Designing a minibinder for bacterial free methionine-R-sulfoxide reductase

Target, bacterial free methionine-R-sulfoxide reductase: MFTQQQYEGTLQENYDLLCRQLDALLEDEPNVMANLANASALLNQFLDRTNWVGFYVMDGEDELVLGPFQGLPACVRIALGKGVCGTAAQTRQTQLVEDVHAFPGHIACDAASRSEVVVPIIVEDRVFGVLDIDSPELARFTEEDARGLEKFVEVLVKHLG

Starting binder, 63 residues: SNDVNVEALTPRQRKLYRKLLTIEIEEVAAIVERLISEGADRAEIIRKMERRASLIKQLLEAQ

The site spans the target's N-terminal loop and the helix that follows. From the binder's first helix, Leu16 rests on target Ala24 and Leu25, and Leu20 on target Phe2 and Gln21. Further along, Glu26 forms a salt bridge, a pairing of opposite charges, with target Arg20, and Arg34 forms one with target Glu13. From the second helix, Lys48 pairs with target Glu8.

All structures and binding outcomes here come from a model, and none has been measured. Each trial is compared with the current lead, initially the starting binder, and its swaps are kept only if it takes the lead. Residues belong to the binder unless marked as the target's.

Trial 1. What do Tyr17→Met, Lys19→Val, Glu24→Gln and Ile31→Val do in the first helix? Prediction: They are predicted to destabilize the complex. Position 17 lets go of target Phe2, and the shorter valines at 19 and 31 only graze target Ala24 and Gly9, where their predecessors sat closely. Gln24 and Arg12 gain hydrogen bonds to the backbone of target Gln6 and Glu27, respectively, but these apparently fail to repay the lost packing.

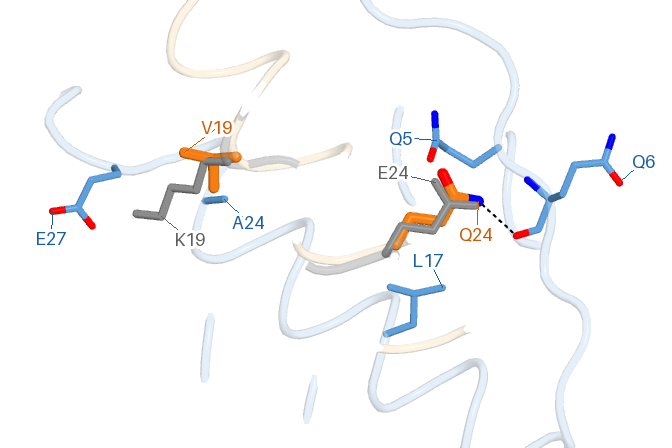
Glu24→Gln and Lys19→Val near target Gln6 and Ala24, with old side chains gray, new ones orange and target residues blue. Each close-up shows one of several predicted models, with close polar atoms joined by dashes; the description keeps to bonds found in a majority of the models.

Trial 2. What follows from Arg34→Phe alone? Prediction: This swap is predicted to destabilize the complex greatly. Arg34 lies against target Glu13 and pairs with its charge, whereas the variant has no reliable binding pose. A neutral aromatic ring cannot form that salt bridge, which suggests that the arginine anchors this end of the helix.

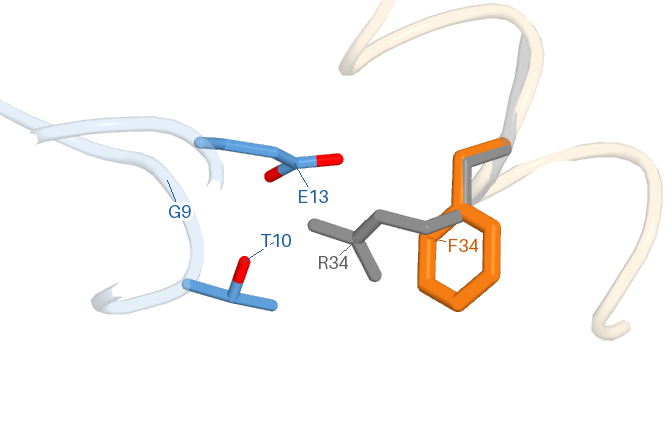
Arg34→Phe overlaid on the lead's pose, near target Gly9, Thr10 and Glu13.

Trial 3. How do Val4→Tyr, Tyr17→Met, Leu20→Thr and Ile23→Arg fare? Prediction: A large destabilization is predicted. In the lead, Val4, Tyr17 and Leu20 gather around target Phe2, while Ile23 meets target Arg20. The variant cannot be placed with confidence. Disturbing the nonpolar cluster could be responsible, as could putting one arginine beside another.

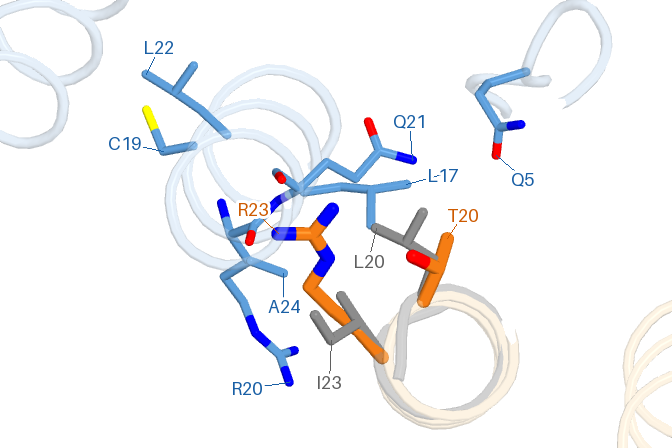
Leu20→Thr and Ile23→Arg overlaid on the lead's pose, near target Arg20, Gln21 and Ala24.

Trial 4. What happens with Asp3→Ser, Arg12→His, Ile23→Tyr and Arg34→Lys? Prediction: The set is predicted to destabilize the complex severely. Asp3 has no lasting contact to lose, but Arg12 hydrogen-bonds to the backbone of target Asp28, and Ile23 and Arg34 meet target Arg20 and Glu13. The new pose is uncertain. Keeping a positive charge at 34 is not enough in this combination.

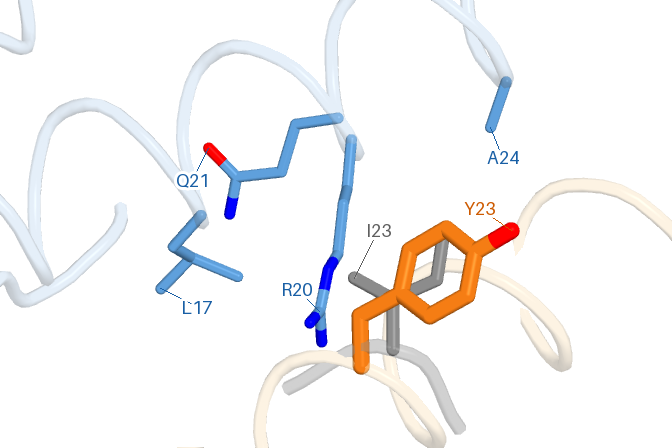
Ile23→Tyr with target Leu17, Arg20, Gln21 and Ala24.

Trial 5. What is the effect of Val32→Ile? Prediction: Stability is predicted to stay about the same. Neither side chain at this first-helix position holds a contact with the target, so the extra carbon probably has nothing to add to the interface.

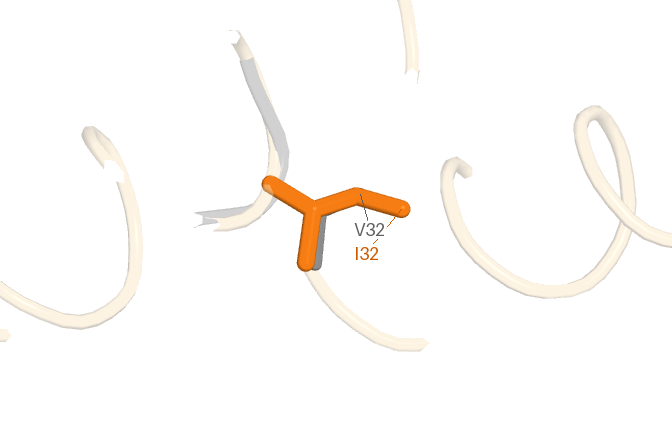
Val32→Ile, with no target residue near enough to draw.

Trial 6. How does the complex respond to Ile23→Ala? Prediction: Little change is predicted, and Ile23 stays. Alanine still rests against target Arg20. Elsewhere, Lys15 gains a salt bridge to target Asp28 and binder Glu27 meets target Glu13, while Lys48 loses its packing against target Glu8. Either isoleucine's bulk is dispensable or these adjustments make up for it.

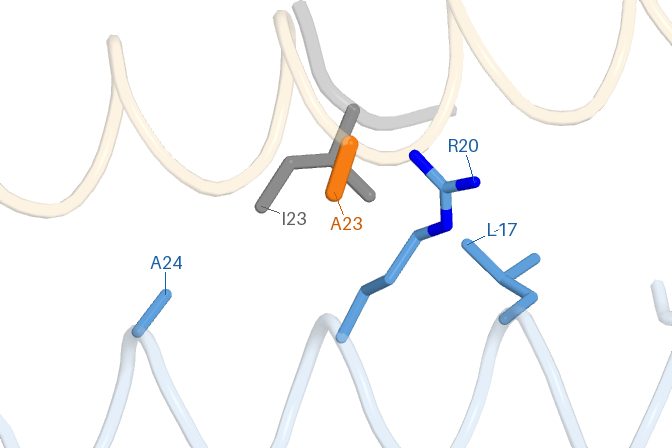
Ile23→Ala with target Leu17, Arg20 and Ala24.

Trial 7. What about Ile23→Gln? Prediction: Glutamine is predicted to destabilize the complex. It keeps the contact with target Arg20 and adds a hydrogen bond to that residue's backbone, but binder Glu27 now lies close to the like charge of target Glu13. That repulsion, or the cost of partly burying a polar amide, may outweigh the new bond.

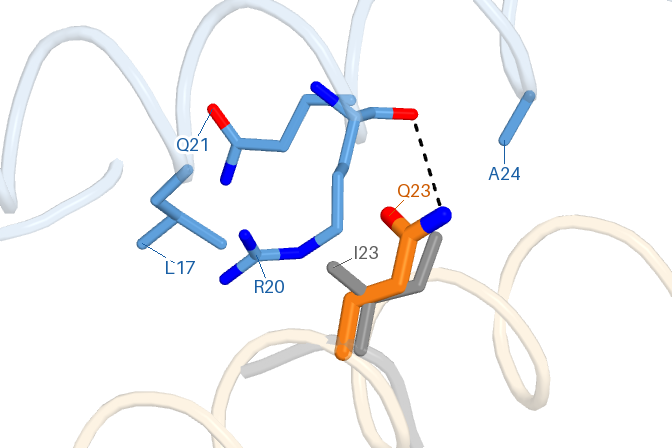
Ile23→Gln with target Leu17, Arg20, Gln21 and Ala24.

Trial 8. What comes of Val4→Tyr, Arg12→Lys, Ile23→Arg and Arg34→Ile? Prediction: Together they are predicted to destabilize the complex greatly. The original residues contact target Phe2, Asp28, Arg20 and Glu13, respectively, and no dependable pose emerges for their replacements. Losing the Arg34 salt bridge is a plausible cause, given trial 2, although the other swaps may contribute.

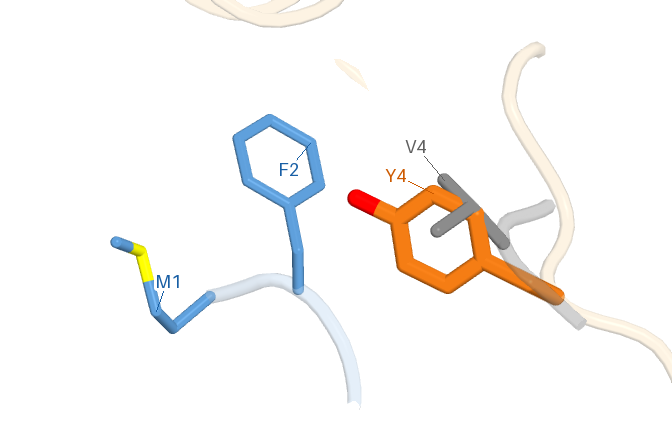
Val4→Tyr overlaid on the lead's pose, beside target Met1 and Phe2.

Trial 9. How do Val4→Phe, Lys19→Leu, Ile23→Gln and Lys48→Arg act together? Prediction: The complex is predicted to be strongly destabilized. The binder shifts, with position 4 leaving target Phe2 for target Gln6, Gln21 and Leu42, and position 48 trading target Glu8 for target Glu13. Positions 19 and 23 disengage, and Arg12, Leu16 and Ile31 lose contacts. The new interactions seem a poor exchange for the original seating of the first helix.

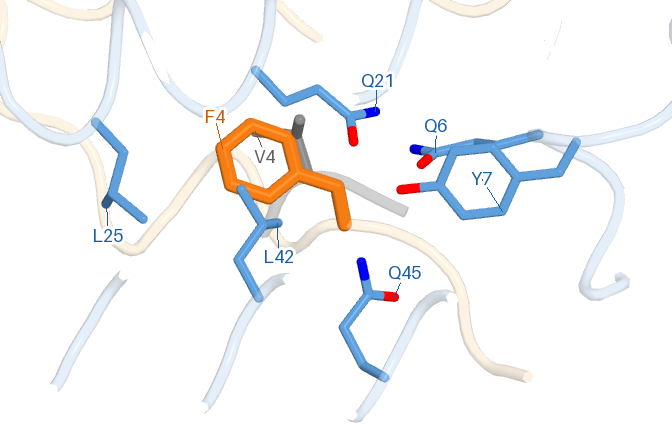
Val4→Phe near target Gln6, Gln21 and Leu42, with the lead overlaid on the variant's pose.

Trial 10. What results from Arg12→Val, Leu16→Val, Arg34→Lys and Arg51→Leu? Prediction: Severe destabilization of the complex is predicted. The three arginines originally reach target Asp28, Glu13 and Gln6, and Leu16 covers target Ala24 and Leu25. Shorter side chains may fail to span these gaps, but the variant's placement is too uncertain to tell.

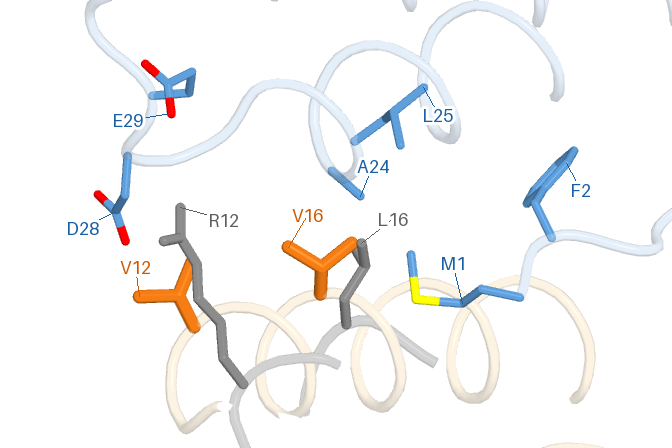
Leu16→Val and Arg12→Val with target Ala24, Leu25 and Asp28.

Trial 11. What happens with Asn5→Asp, Arg12→Lys, Glu27→His and Glu33→Ala? Prediction: These swaps are predicted to stabilize the complex, and all four enter the current lead. His27 keeps the contact with target Leu17 and adds target Glu13, plausibly helped by the removal of a negative charge near that glutamate. Arg34 also gains target Thr10. Lys12 only brushes target Asp28, Lys48 loses packing but keeps its salt bridge, and positions 5 and 33 stay off the interface. No single swap can take the credit.

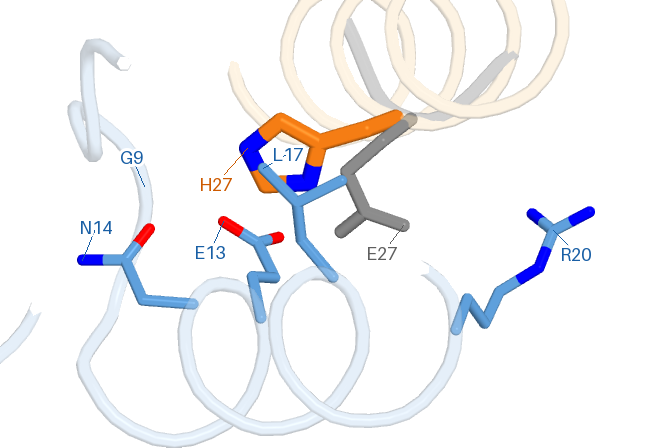
Glu27→His with target Glu13, Asn14 and Leu17.

Trial 12. How do Ile23→Met, Glu26→Met, Ile31→His and Arg51→Gln fare? Prediction: They are predicted to destabilize the complex greatly. In a shifted pose, Met23 reaches target Phe2, Gln21 and Leu25, His31 hydrogen-bonds to target Glu8, and Gln51 has no lasting partner. Met26 touches target Arg20 but cannot pair with its charge, and Leu16 leaves target Ala24 and Leu25. Those losses probably outweigh the gains.

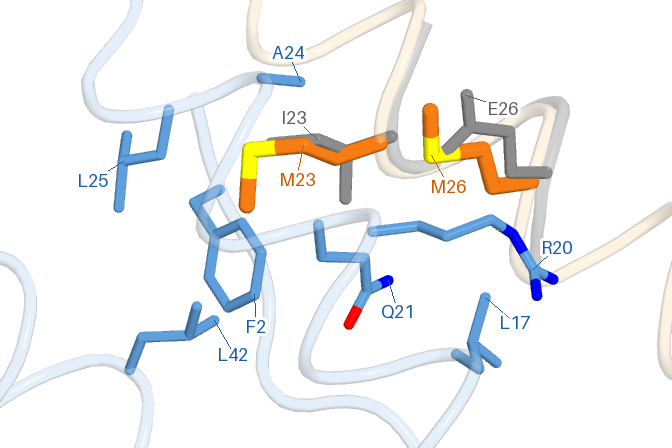
Ile23→Met and Glu26→Met near target Phe2, Arg20 and Gln21, with the lead overlaid on the variant's pose.

Trial 13. What do Val4→Ile, Lys12→Arg, Ile31→Leu and Lys48→His do? Prediction: Predicted stability is essentially unchanged, so none is kept. Ile4 settles against target Met1, and Arg12 regains its hydrogen bond to the backbone of target Asp28. Position 31 loosens from target Gly9, and Arg34 from target Thr10. His48 lies against target Glu8 while Arg47 takes over the salt bridge. Gains and losses appear to cancel.

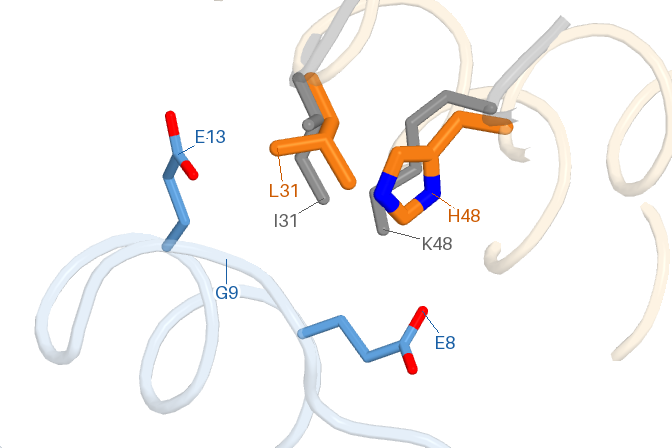
Ile31→Leu and Lys48→His with target Glu8, Gly9 and Glu13.

Trial 14. What follows from Asn2→Ser, Leu20→Phe, Glu26→Tyr and Arg51→Thr? Prediction: This combination is predicted to destabilize the complex. Phe20 keeps target Gln21 but exchanges target Phe2 for target Ala24, and Tyr26 gives up the salt bridge to target Arg20. Positions 2 and 51 lose only glancing contacts, making the swaps at 20 and 26 the likelier causes.

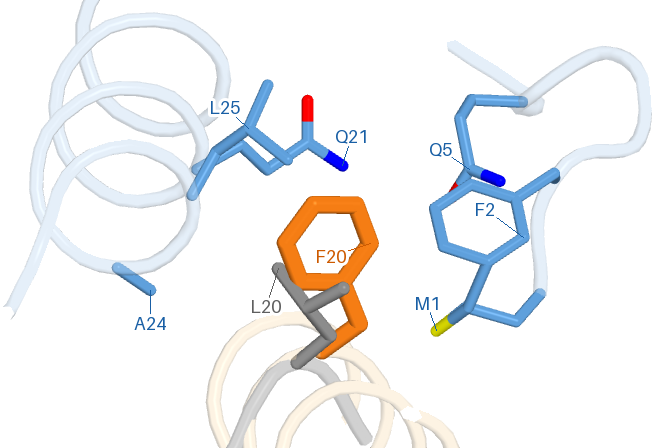
Leu20→Phe with target Phe2, Gln21 and Ala24.

Trial 15. What does Lys48→His do alone? Prediction: It is predicted to stabilize the complex and joins the current lead. Lysine's salt bridge from the second helix to target Glu8 gives way to a faint touch, so the contacts do not explain the gain. The same swap appears in trial 13, where its companions may mask the benefit.

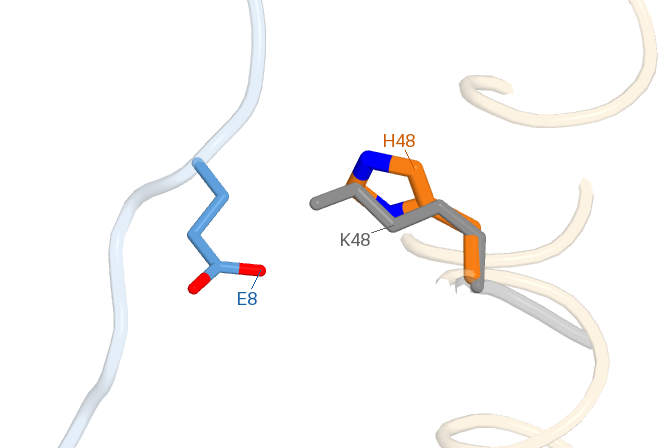
Lys48→His beside target Glu8.

Trial 16. What comes of Lys19→Phe, Glu26→Phe, Ile31→Met and Arg34→Val? Prediction: A large destabilization is predicted. In the lead, Lys19, Glu26 and Arg34 form salt bridges with target Glu27, Arg20 and Glu13, and Ile31 covers target Gly9. The variant has no trustworthy pose, plausibly because nonpolar replacements leave those target charges without partners.

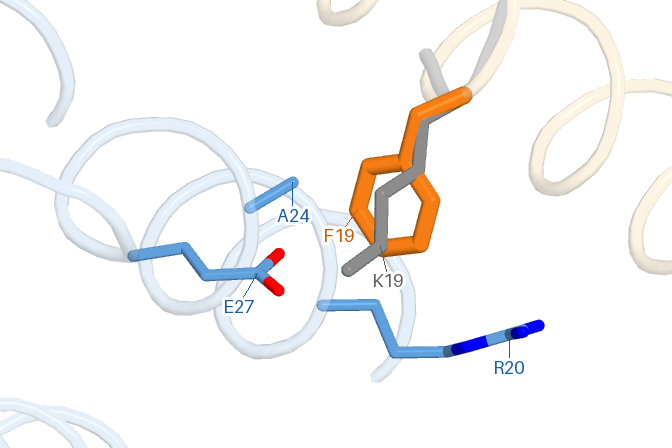
Lys19→Phe overlaid on the lead's pose, near target Arg20, Ala24 and Glu27.

Trial 17. How do Ile23→Leu, Ala30→Val, Ile36→Thr and Ile46→Thr act together? Prediction: The set is predicted to stabilize the complex, and the variant becomes the current lead. Leu23 reaches target Gln21 as well as target Arg20, and Val30 fits against target Glu13, which alanine only skims. Neither threonine engages the target. His27 gains target Asn14, and Ile31 and His48 close on target Glu8, although Lys19 loses target Ala24 and Glu27. Snugger packing along the first helix may explain the result, but no swap is tested alone.

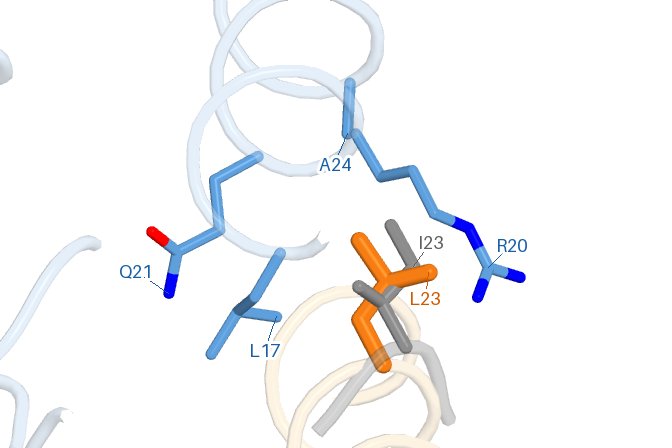
Ile23→Leu with target Leu17, Arg20, Gln21 and Ala24.

Trial 18. What is the effect of Ile31→Tyr? Prediction: Tyrosine is predicted to destabilize the complex greatly. Like isoleucine, it lies on target Glu8 and Gly9, and His27 and His48 even gain hydrogen bonds to target Asn14 and Glu8. However, Val30 loses target Glu13 and Arg34 loses target Thr10. The larger ring may push this end of the helix out of place.

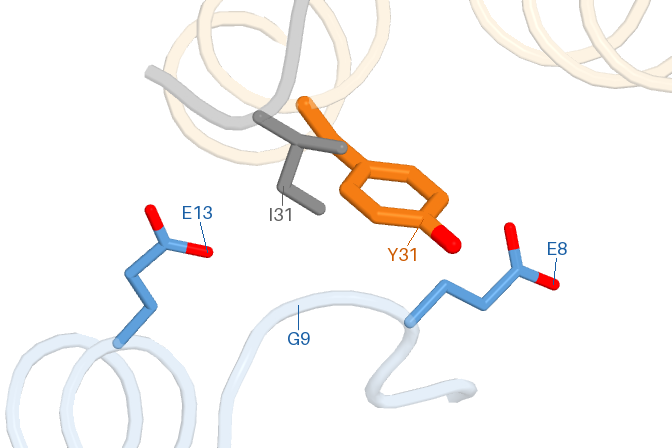
Ile31→Tyr with target Glu8, Gly9 and Glu13.

Trial 19. What results from Leu9→Val, Glu26→Leu, Val30→Thr and Arg51→Gln? Prediction: The swaps are predicted to destabilize the complex. Loop position 9 loses target Met1, and Leu26 cannot keep the salt bridge to target Arg20. Gln51 gives up arginine's hydrogen bond to the backbone of target Gln6 and its salt bridge to target Glu8. Thr30 still meets target Glu13, and His27 gains a hydrogen bond to target Asn14, apparently too little to compensate.

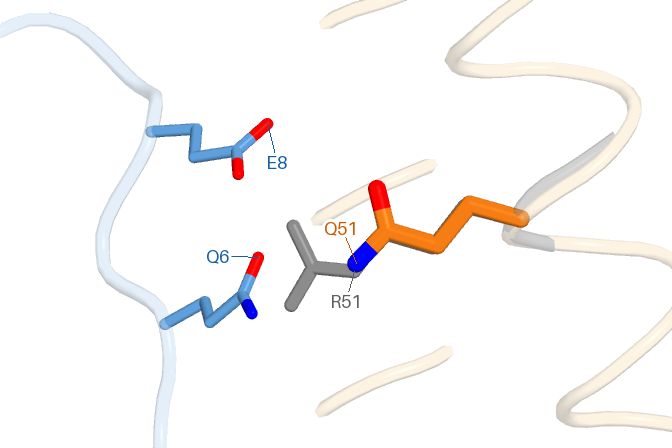
Arg51→Gln with target Gln6 and Glu8.

The best design overall comes from trial 17: SNDVDVEALTPKQRKLYRKLLTLEIEHVAVIVARLTSEGADRAEITRHMERRASLIKQLLEAQ

It carries Asn5→Asp, Arg12→Lys, Ile23→Leu, Glu27→His, Ala30→Val, Glu33→Ala, Ile36→Thr, Ile46→Thr and Lys48→His. Its interface is modelled with confidence, and its complex is predicted to be far more stable than the starting one.

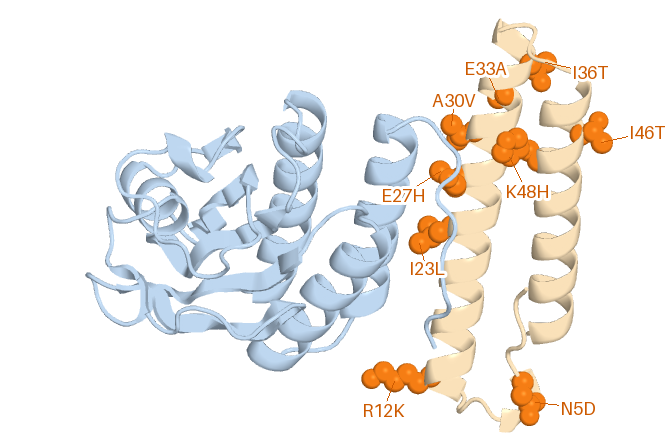
The final complex, with the target pale blue, the binder pale orange and side chains that differ from the start as orange spheres.

Against this target, the predictions favor a helix with a nonpolar face and well-placed charges. Leu16, Leu20 and Leu23 cover the patch formed by target Phe2, Arg20, Gln21, Ala24 and Leu25, with Leu9 on target Met1. His27, Val30 and Ile31 continue the packing across target Leu17, Asn14, Glu13, Gly9 and Glu8. Arg34 pairs with target Glu13 and Glu26 with target Arg20. Every variant replacing either is predicted to be less stable, though only Arg34 is changed alone. On the second helix, histidine is favored over lysine at 48, while Arg47 and Arg51 supply positive charge for target Glu8.

The predictions argue against removing Arg34 or Glu26, placing tyrosine at 31, or placing glutamine at 23, where alanine, isoleucine and leucine are all accommodated. Changes to Leu16 and Leu20 also look unfavorable, although they appear only in combinations. An added hydrogen bond is no assurance of predicted stability here, especially when it costs existing packing or brings like charges together.